# Nanobody substitutions against a GIY-YIG domain protein

The target was a GIY-YIG domain-containing protein from the Parcubacteria group.

Target sequence: MHYVYVLKSKKNDSLYIGITTNIIRRIEEHNTGDNISTKRYMPWVCVYFEGYFSKEDALKRETNLKVFGKAYGQLKGRIKNSLLMLKR

Starting nanobody, numbered sequentially along the chain: QVQLQESGGGLVQAGGSLRLSCAASGISISLYDLAWYRQTPGKQRERIAIILVSGGTAYVDSVKGRFTISRDDAKNTMYLQMNSLIPEDTAVYYCNLKDAVIGLGDEFWGRGTQVTVSS

The predicted pose of the binder on its target:
């Protein structure tokens, strides 16, 4: 199973989009400083993920979310409540 | 100190090929999404190719099928293979590293390399 996931920083509300086969382990890596690009904005909370049986389908989805504003904007609209839950 | 150095540009006849390289120092590219941009005088830079950490790629329509972006994380270098060049490809080409953190991530630019395609 290949997951495309979205993290939200509790420090500054920025988002990170990634791909993995192990969501729990990957979130832990982001929150222990093992990823230098996300280390600065720890801690991170997962606000969304989606699973694909095909790696190729997951890669295409990740690319669309990171490269094309329409796919990203539509996703943000779909998970609006999830994105807001950390402000409480 | 982070530095990105483009090489491989120059003058080439239409129909020809070039391979651009972008060597990084002071940073590991393995955690960054990488892109090539190009700019003609009086216009804004245009992202023409991107390769993600995951290996996913995307191209603008004007270069699709002719250009190929690649990365070699072990050599800390990315590449743009440019085939079937046309005069409209004449531009300064820039490499770009961008942190995957949306909005606030680090972003680094090379100094640019001139590509000139003569008819």
């Amino acid at each position: 199973m290949h997951y495309v996931y979205v993290l939200k920083s509790k420090k500054n509300d920025s988002l990170y989009i990634g791909i993995t086969t192990n969501i729990i382990r990957r979130i832990e890596e982001h929150n222990t400083g093992d990823n230098i690009s996300t280390k600065r904005y720890m801690p991170w909370v997962c606000v969304y993920f989606e699973g694909y049986f095909s790696k190729e389908d997951a890669l295409k989805r990740e690319t669309n979310l990171k490269v094309f504003g329409k796919a990203y904007g539509q996703l943000k609209g779909r998970i609006k409540n999830s994105l807001l839950m950390l402000k409480r | 100190q982070v530095q990105l150095q483009e090489s491989g540009g120059g003058l080439v006849q239409a129909g020809g090929s070039l391979r651009l390289s972008c060597a990084a120092s002071g940073i590991s590219i393995s955690l960054y999404d990488l892109a090539w941009y190009r700019q003609t005088p009086g216009k804004q830079r245009e992202r023409i190719a991107i390769i993600l950490v995951s290996g996913g790629t995307a191209y603008v329509d004007s270069v699709k099928g002719r250009f190929t972006i690649s990365r070699d994380d072990a050599k800390n270098t990315m590449y743009l293979q440019m085939n079937s060049l046309i005069p409209e490809d004449t531009a300064v080409y820039y490499c770009n590293l961008k942190d995957a953190v949306i909005g606030l991530g680090d972003e680094f630019w090379g100094r640019g390399t001139q590509v000139t395609v003569s008819s």

None of these binders was made or assayed; all structures and binding effects are predictions.

## CDR3 and the target's L15–I17 strand

L31I/L52R/I102V made the nanobody bind far worse in the prediction. Originally, binder L31 rested on target I36, L52 on target E62, T63 and K66, and I102 on target L15, I17 and Y72. The variant could not be placed reliably, so any repulsion between the new arginine and target K66 is conjecture.

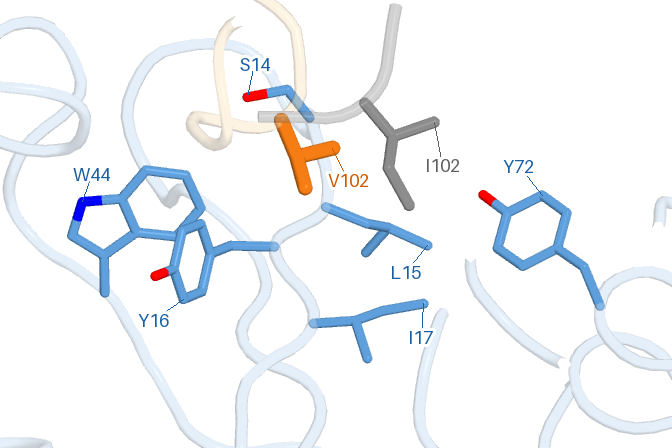
I102V overlaid on the earlier pose near target L15, I17 and Y72, with the old side chain gray, the new one orange and target residues blue. These views use one predicted model apiece and draw its polar contacts as dashes; the discussion ignores those that don't recur across predictions.

With L31N/A100G/L104T, predicted binding improved over the start, and this became the working design. Binder N31 exchanged packing on target I36 for a backbone hydrogen bond to target S37, while G100 gave up alanine's packing on target Y16. Binder T104 kept the backbone bond to target Y41 and replaced leucine's packing with a hydrogen bond to target S14, suggesting that a small polar residue suits this spot.

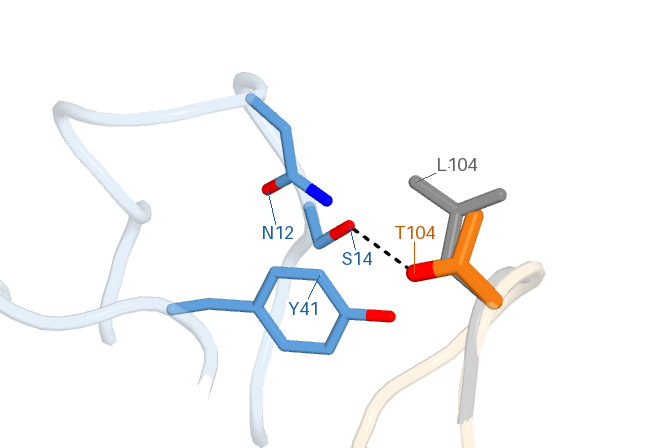
L104T beside target N12, S14 and Y41.

V53S/V101I/I102F seemed to help modelled binding, and all three were carried into the working design. Binder F102 kept the backbone bond to target L15 and the existing packing, while also reaching target K66. Binder I101 lost target T38 but stayed against Y41 and W44, and position 53 had no lasting contact either way. Binder N31 and Y32 gained packing on target N35 and S37, respectively. The ring may fill its site better, though its contribution was not isolated.

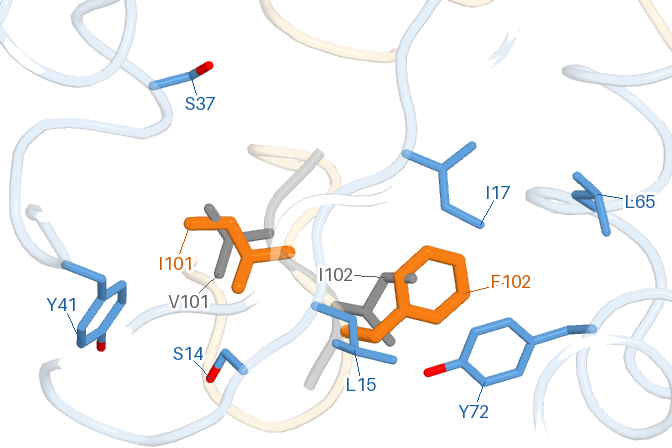
V101I and I102F among target L15, I17, Y41 and Y72.

Were S54T/G100A/F102K adopted, the target would be held far more weakly, according to the prediction. Binder T54 still bonded to target E62, and A100 regained target Y16. Binder K102 bonded to the backbone of target K66 but stopped packing on L15 and I17, hydrophobic residues that probably suit a charge poorly. CDR1 also lost contacts with target N35 and S37.

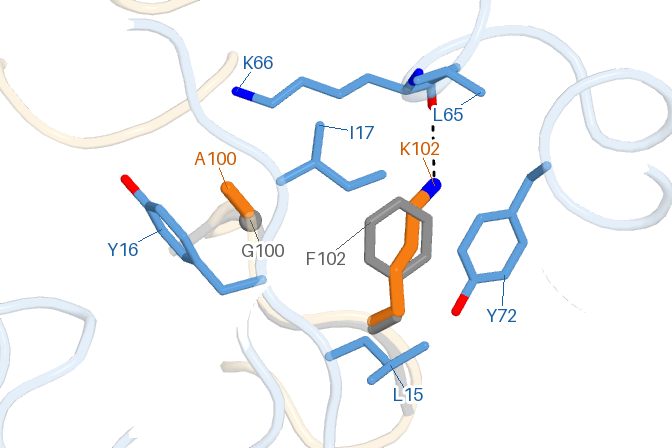
F102K and G100A near target L15, Y16, I17 and K66.

## CDR1, CDR2 and position 100 around target K66

For predicted binding, N31L/D33G/A58P was very harmful. In the working design, D33 formed a salt bridge with target K66, A58 leaned on target V67, and N31 bonded to target S37. No dependable pose emerged, but removing the acid and constraining the backbone with proline are both plausible costs.

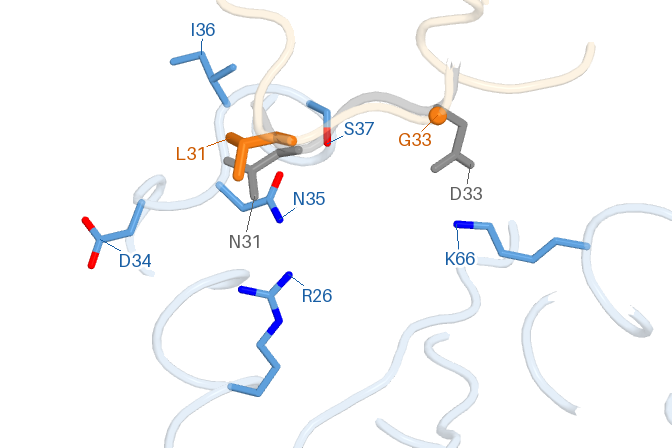
N31L and D33G overlaid on the earlier pose near target N35, S37 and K66.

S28T/L34M/G100W made the nanobody a far worse predicted binder. Its positions 28 and 34 had no steady target contact before or after. Where glycine had only grazed the target, W100 pressed on target K66, while binder F102 lost that contact and N31 lost its bond to target S37. The indole may have crowded its neighbours.

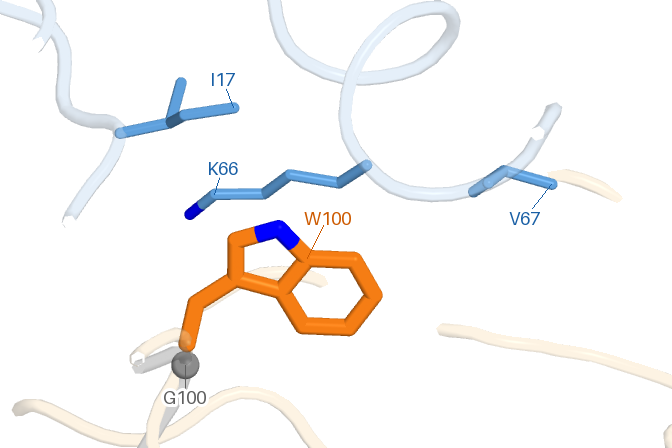
G100W beside target I17, K66 and V67.

With N31G/Y32G/G100Y, computed binding deteriorated sharply relative to the working design. Binder Y100 packed against target K66 and bonded to its backbone, but the two glycines surrendered nearly all of CDR1's hold on target N35, I36 and S37. Binder T104 also lost its backbone bond to target Y41.

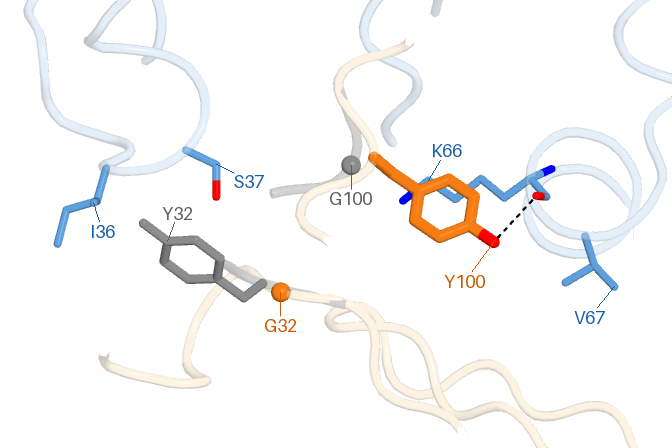
G100Y and Y32G near target I36, S37 and K66.

L52N/S54T/G100P seemed to hurt predicted binding badly and gave no trustworthy pose. Binder L52 had lain across target E62, T63 and K66, with S54 bonded to that glutamate. Asparagine may cover those side chains' carbon atoms poorly, and proline may forbid a CDR3 shape that glycine allowed.

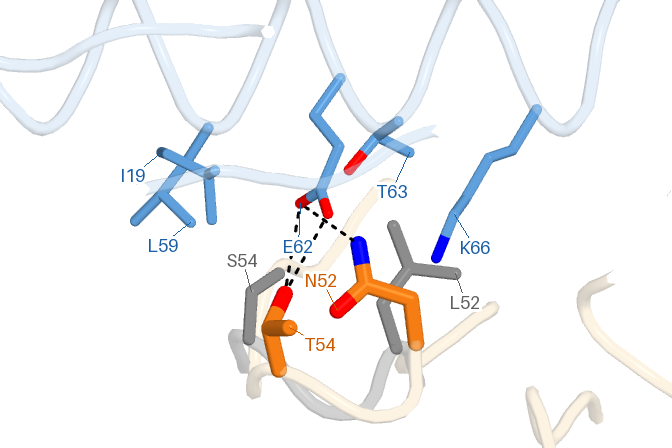
L52N and S54T near target E62, T63 and K66.

## Positions 101 and 102 and the surrounding polar contacts

Adopting D33E/I101F/F102S would be expected to loosen the hold on the target greatly. Binder E33 preserved the salt bridge, and F101 exchanged target Y41 for Y16, S37 and T38. Binder S102, however, lost the backbone bond to target L15 and nearly all of the ring's packing, which looks like the likeliest cost.

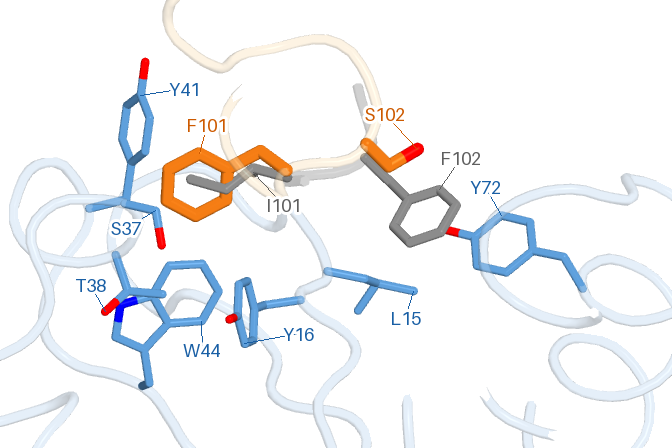
I101F and F102S among target L15, Y16, W44 and Y72.

For modelled binding, N31D/I101L/F102V was very damaging. Binder L101 added contact with target Y16, but the shorter V102 no longer reached target K66. Binder D31 lay against target I36 without the bond to S37, and T104 lost its bonds to target N12 and Y41. Even conservative hydrophobic swaps came with losses nearby.

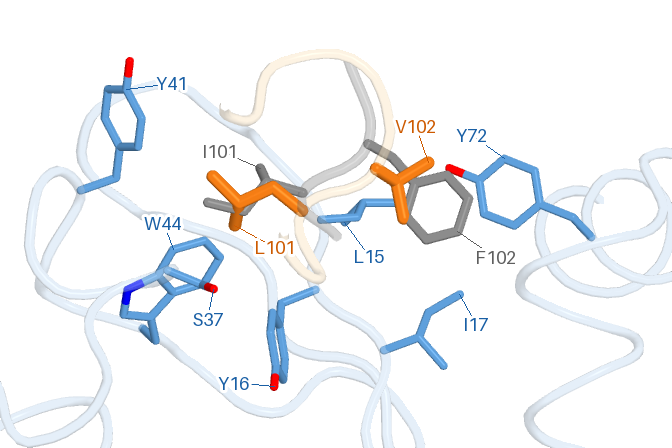
I101L and F102V among target Y16, I17, Y41 and Y72.

Y32R/S54G/F102L made the nanobody bind far worse in the model. Binder R32 gained a hydrogen bond to target S37 but left I36, and G54 lacked the hydroxyl that had engaged target E62. Binder L102 stopped packing on target L15 and K66, while framework R47 lost its bond to the backbone of target V67.

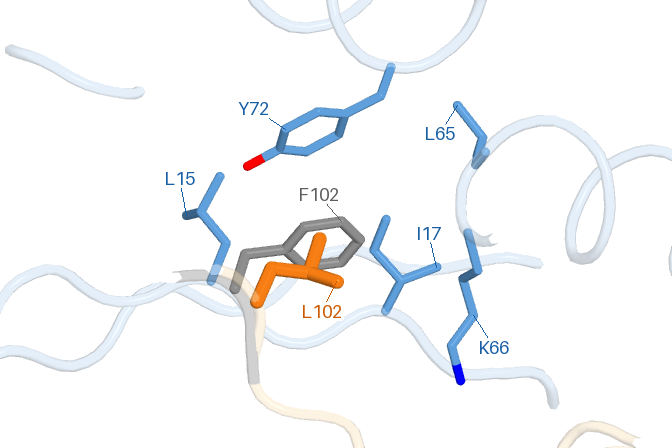
F102L beside target L15, I17, K66 and Y72.

With D33Q/S54F/T104N, predicted binding fell far below that of the working design. The replaced residues had supplied the salt bridge to target K66 and hydrogen bonds to target E62, N12, S14 and Y41. Glutamine lacks the charge and phenylalanine the hydroxyl, but the pose was too uncertain to show what survived.

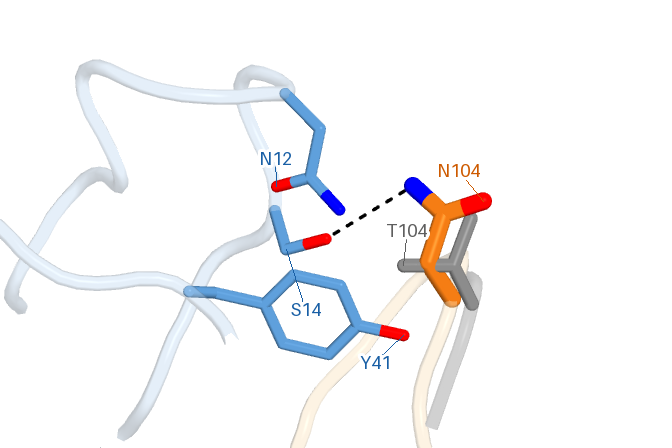
T104N near target N12, S14 and Y41.

N31T/Y32T/I101S appeared to hurt computed binding severely. Binder T31 kept the bond to target S37, but T32 lost tyrosine's contacts. Binder S101 touched target Y16 in place of Y41 and W44, and T104 lost its hydrogen bonds. Serine is probably too small and polar for that aromatic surface.

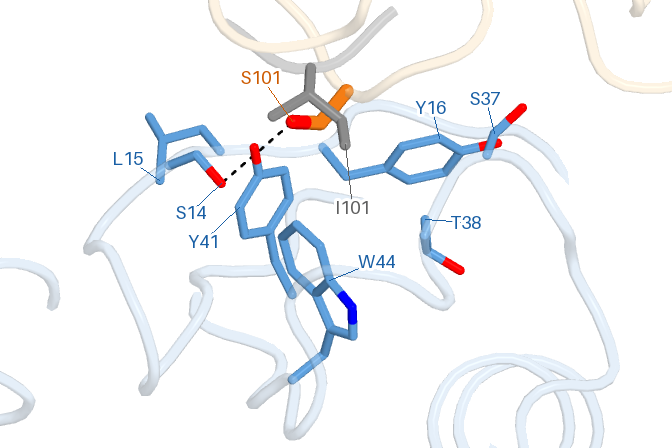
I101S among target Y16, Y41 and W44.

If A58R/F102Y/D106S were adopted, the predicted grip on the target would be far weaker. Binder R58 left target V67 for T63, N64 and F68. Binder Y102 lost packing on target I17 and K66, perhaps to accommodate its hydroxyl, and S106 offered target R40 only a hydrogen bond where aspartate had made a salt bridge.

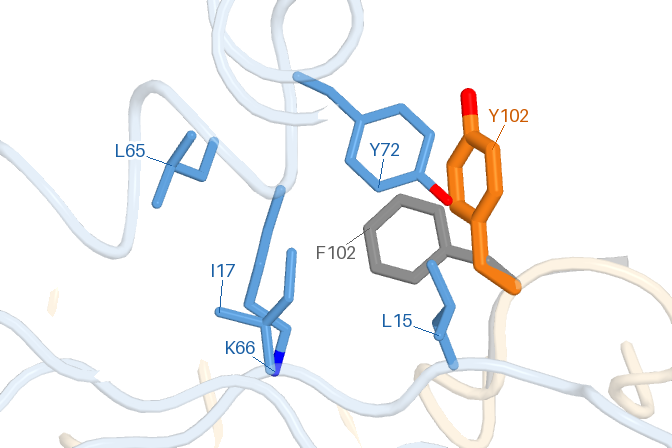
F102Y beside target L15, I17, K66 and Y72.

## Position 104 beside target N12 and S14

For predicted binding, N31Y/F102I/T104L was harmful. Binder Y31 bonded to the backbone of target D34 and lost the bond to S37, while I102 shed packing on target L15 and K66. Binder L104 merely brushed target N12 and Y41, making none of threonine's hydrogen bonds.

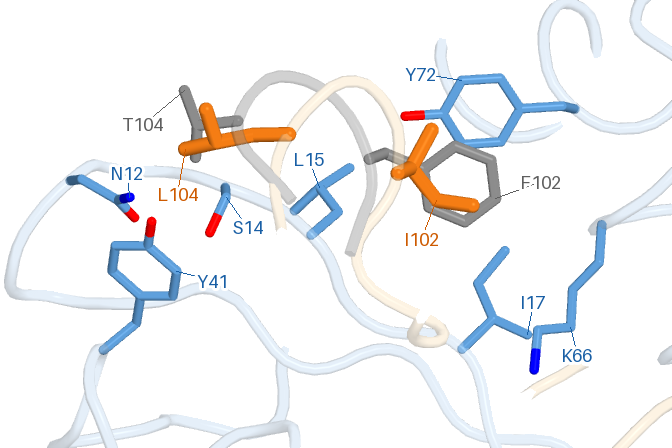
F102I and T104L near target N12, S14, L15 and Y72.

T57G/F102L/T104I made the nanobody a worse predicted binder. Its position 57 hardly met the target either way, and L102 again lacked packing on target L15 and K66. Binder I104, branched like threonine but without a hydroxyl, only rested on target S14. A new backbone bond between binder G100 and target I17 apparently did not compensate.

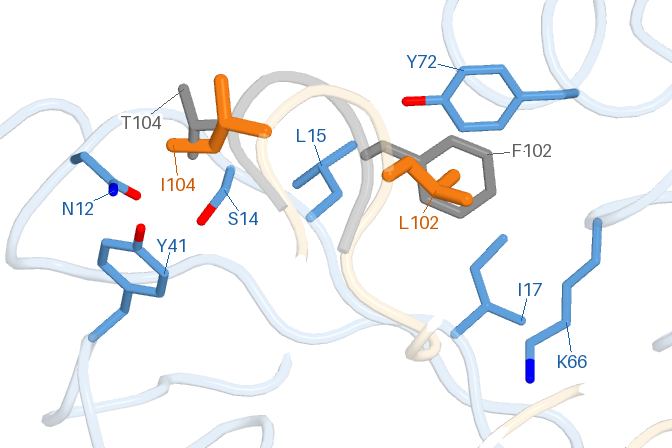
F102L and T104I near target S14, L15, I17 and Y72.

With Y32H/L52H/T104K, modelled binding deteriorated greatly, and no reliable complex was found. Binder Y32 had covered target I36 and S37, L52 had lain on the helix bearing target E62, and T104 had bonded to target N12 and S14. Without new contacts to inspect, the cause remained open.

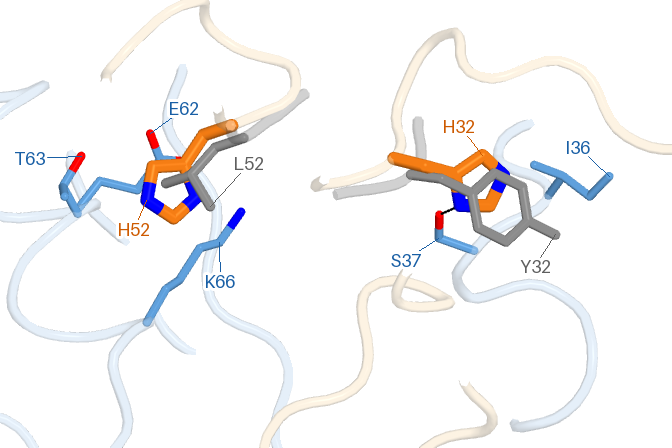
L52H and Y32H near target I36, S37, E62 and K66.

S54A/G56S/T104S seemed to hurt predicted binding. Binder S104 retained threonine's hydrogen bonds, and position 56 still only skimmed the target. Binder A54 lost the bond to target E62, making that missing hydroxyl the most visible suspect, although it was not tested alone.

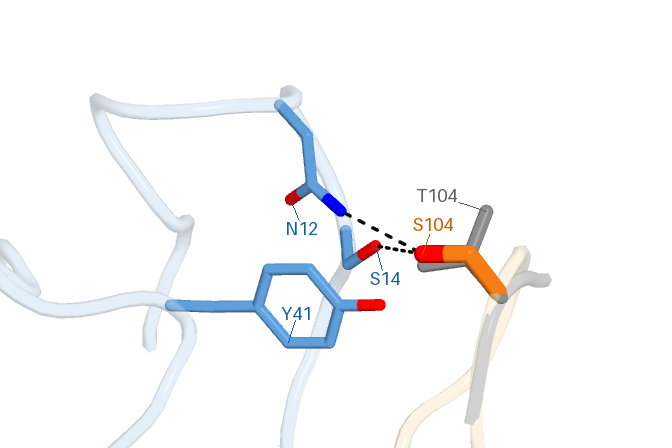
T104S beside target N12, S14 and Y41.

## The whole interface

The best design combined L31N/A100G/L104T with V53S/V101I/I102F. It was predicted to bind far better than the start, with a confidently modelled interface.

Final sequence: QVQLQESGGGLVQAGGSLRLSCAASGISISNYDLAWYRQTPGKQRERIAIILSSGGTAYVDSVKGRFTISRDDAKNTMYLQMNSLIPEDTAVYYCNLKDGIFGTGDEFWGRGTQVTVSS

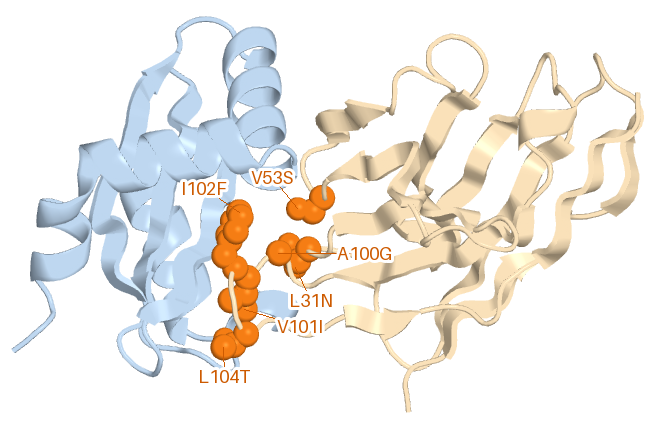
The final complex, with the target pale blue, the binder pale orange and side chains that differ from the start as orange spheres.

Because substitutions always came in threes, preferences at single positions are inferences. In CDR3, the predictions favor glycine at 100, isoleucine at 101 against target Y41 and W44, and phenylalanine at 102 spanning target L15, I17, K66 and Y72. Beside these, they favor a small hydroxyl side chain at 104 for target N12 and S14, and an acid at 106 for target R40.

Elsewhere on the binder, they favor N31 and Y32 along target N35–S37, an acid at 33 facing target K66, leucine at 52 on the helix, and serine at 54 bonding to target E62. They argue against bulk or proline at 100, small polar residues at 101, smaller or more polar replacements at 102, polar or charged residues at 52, and giving up either salt bridge.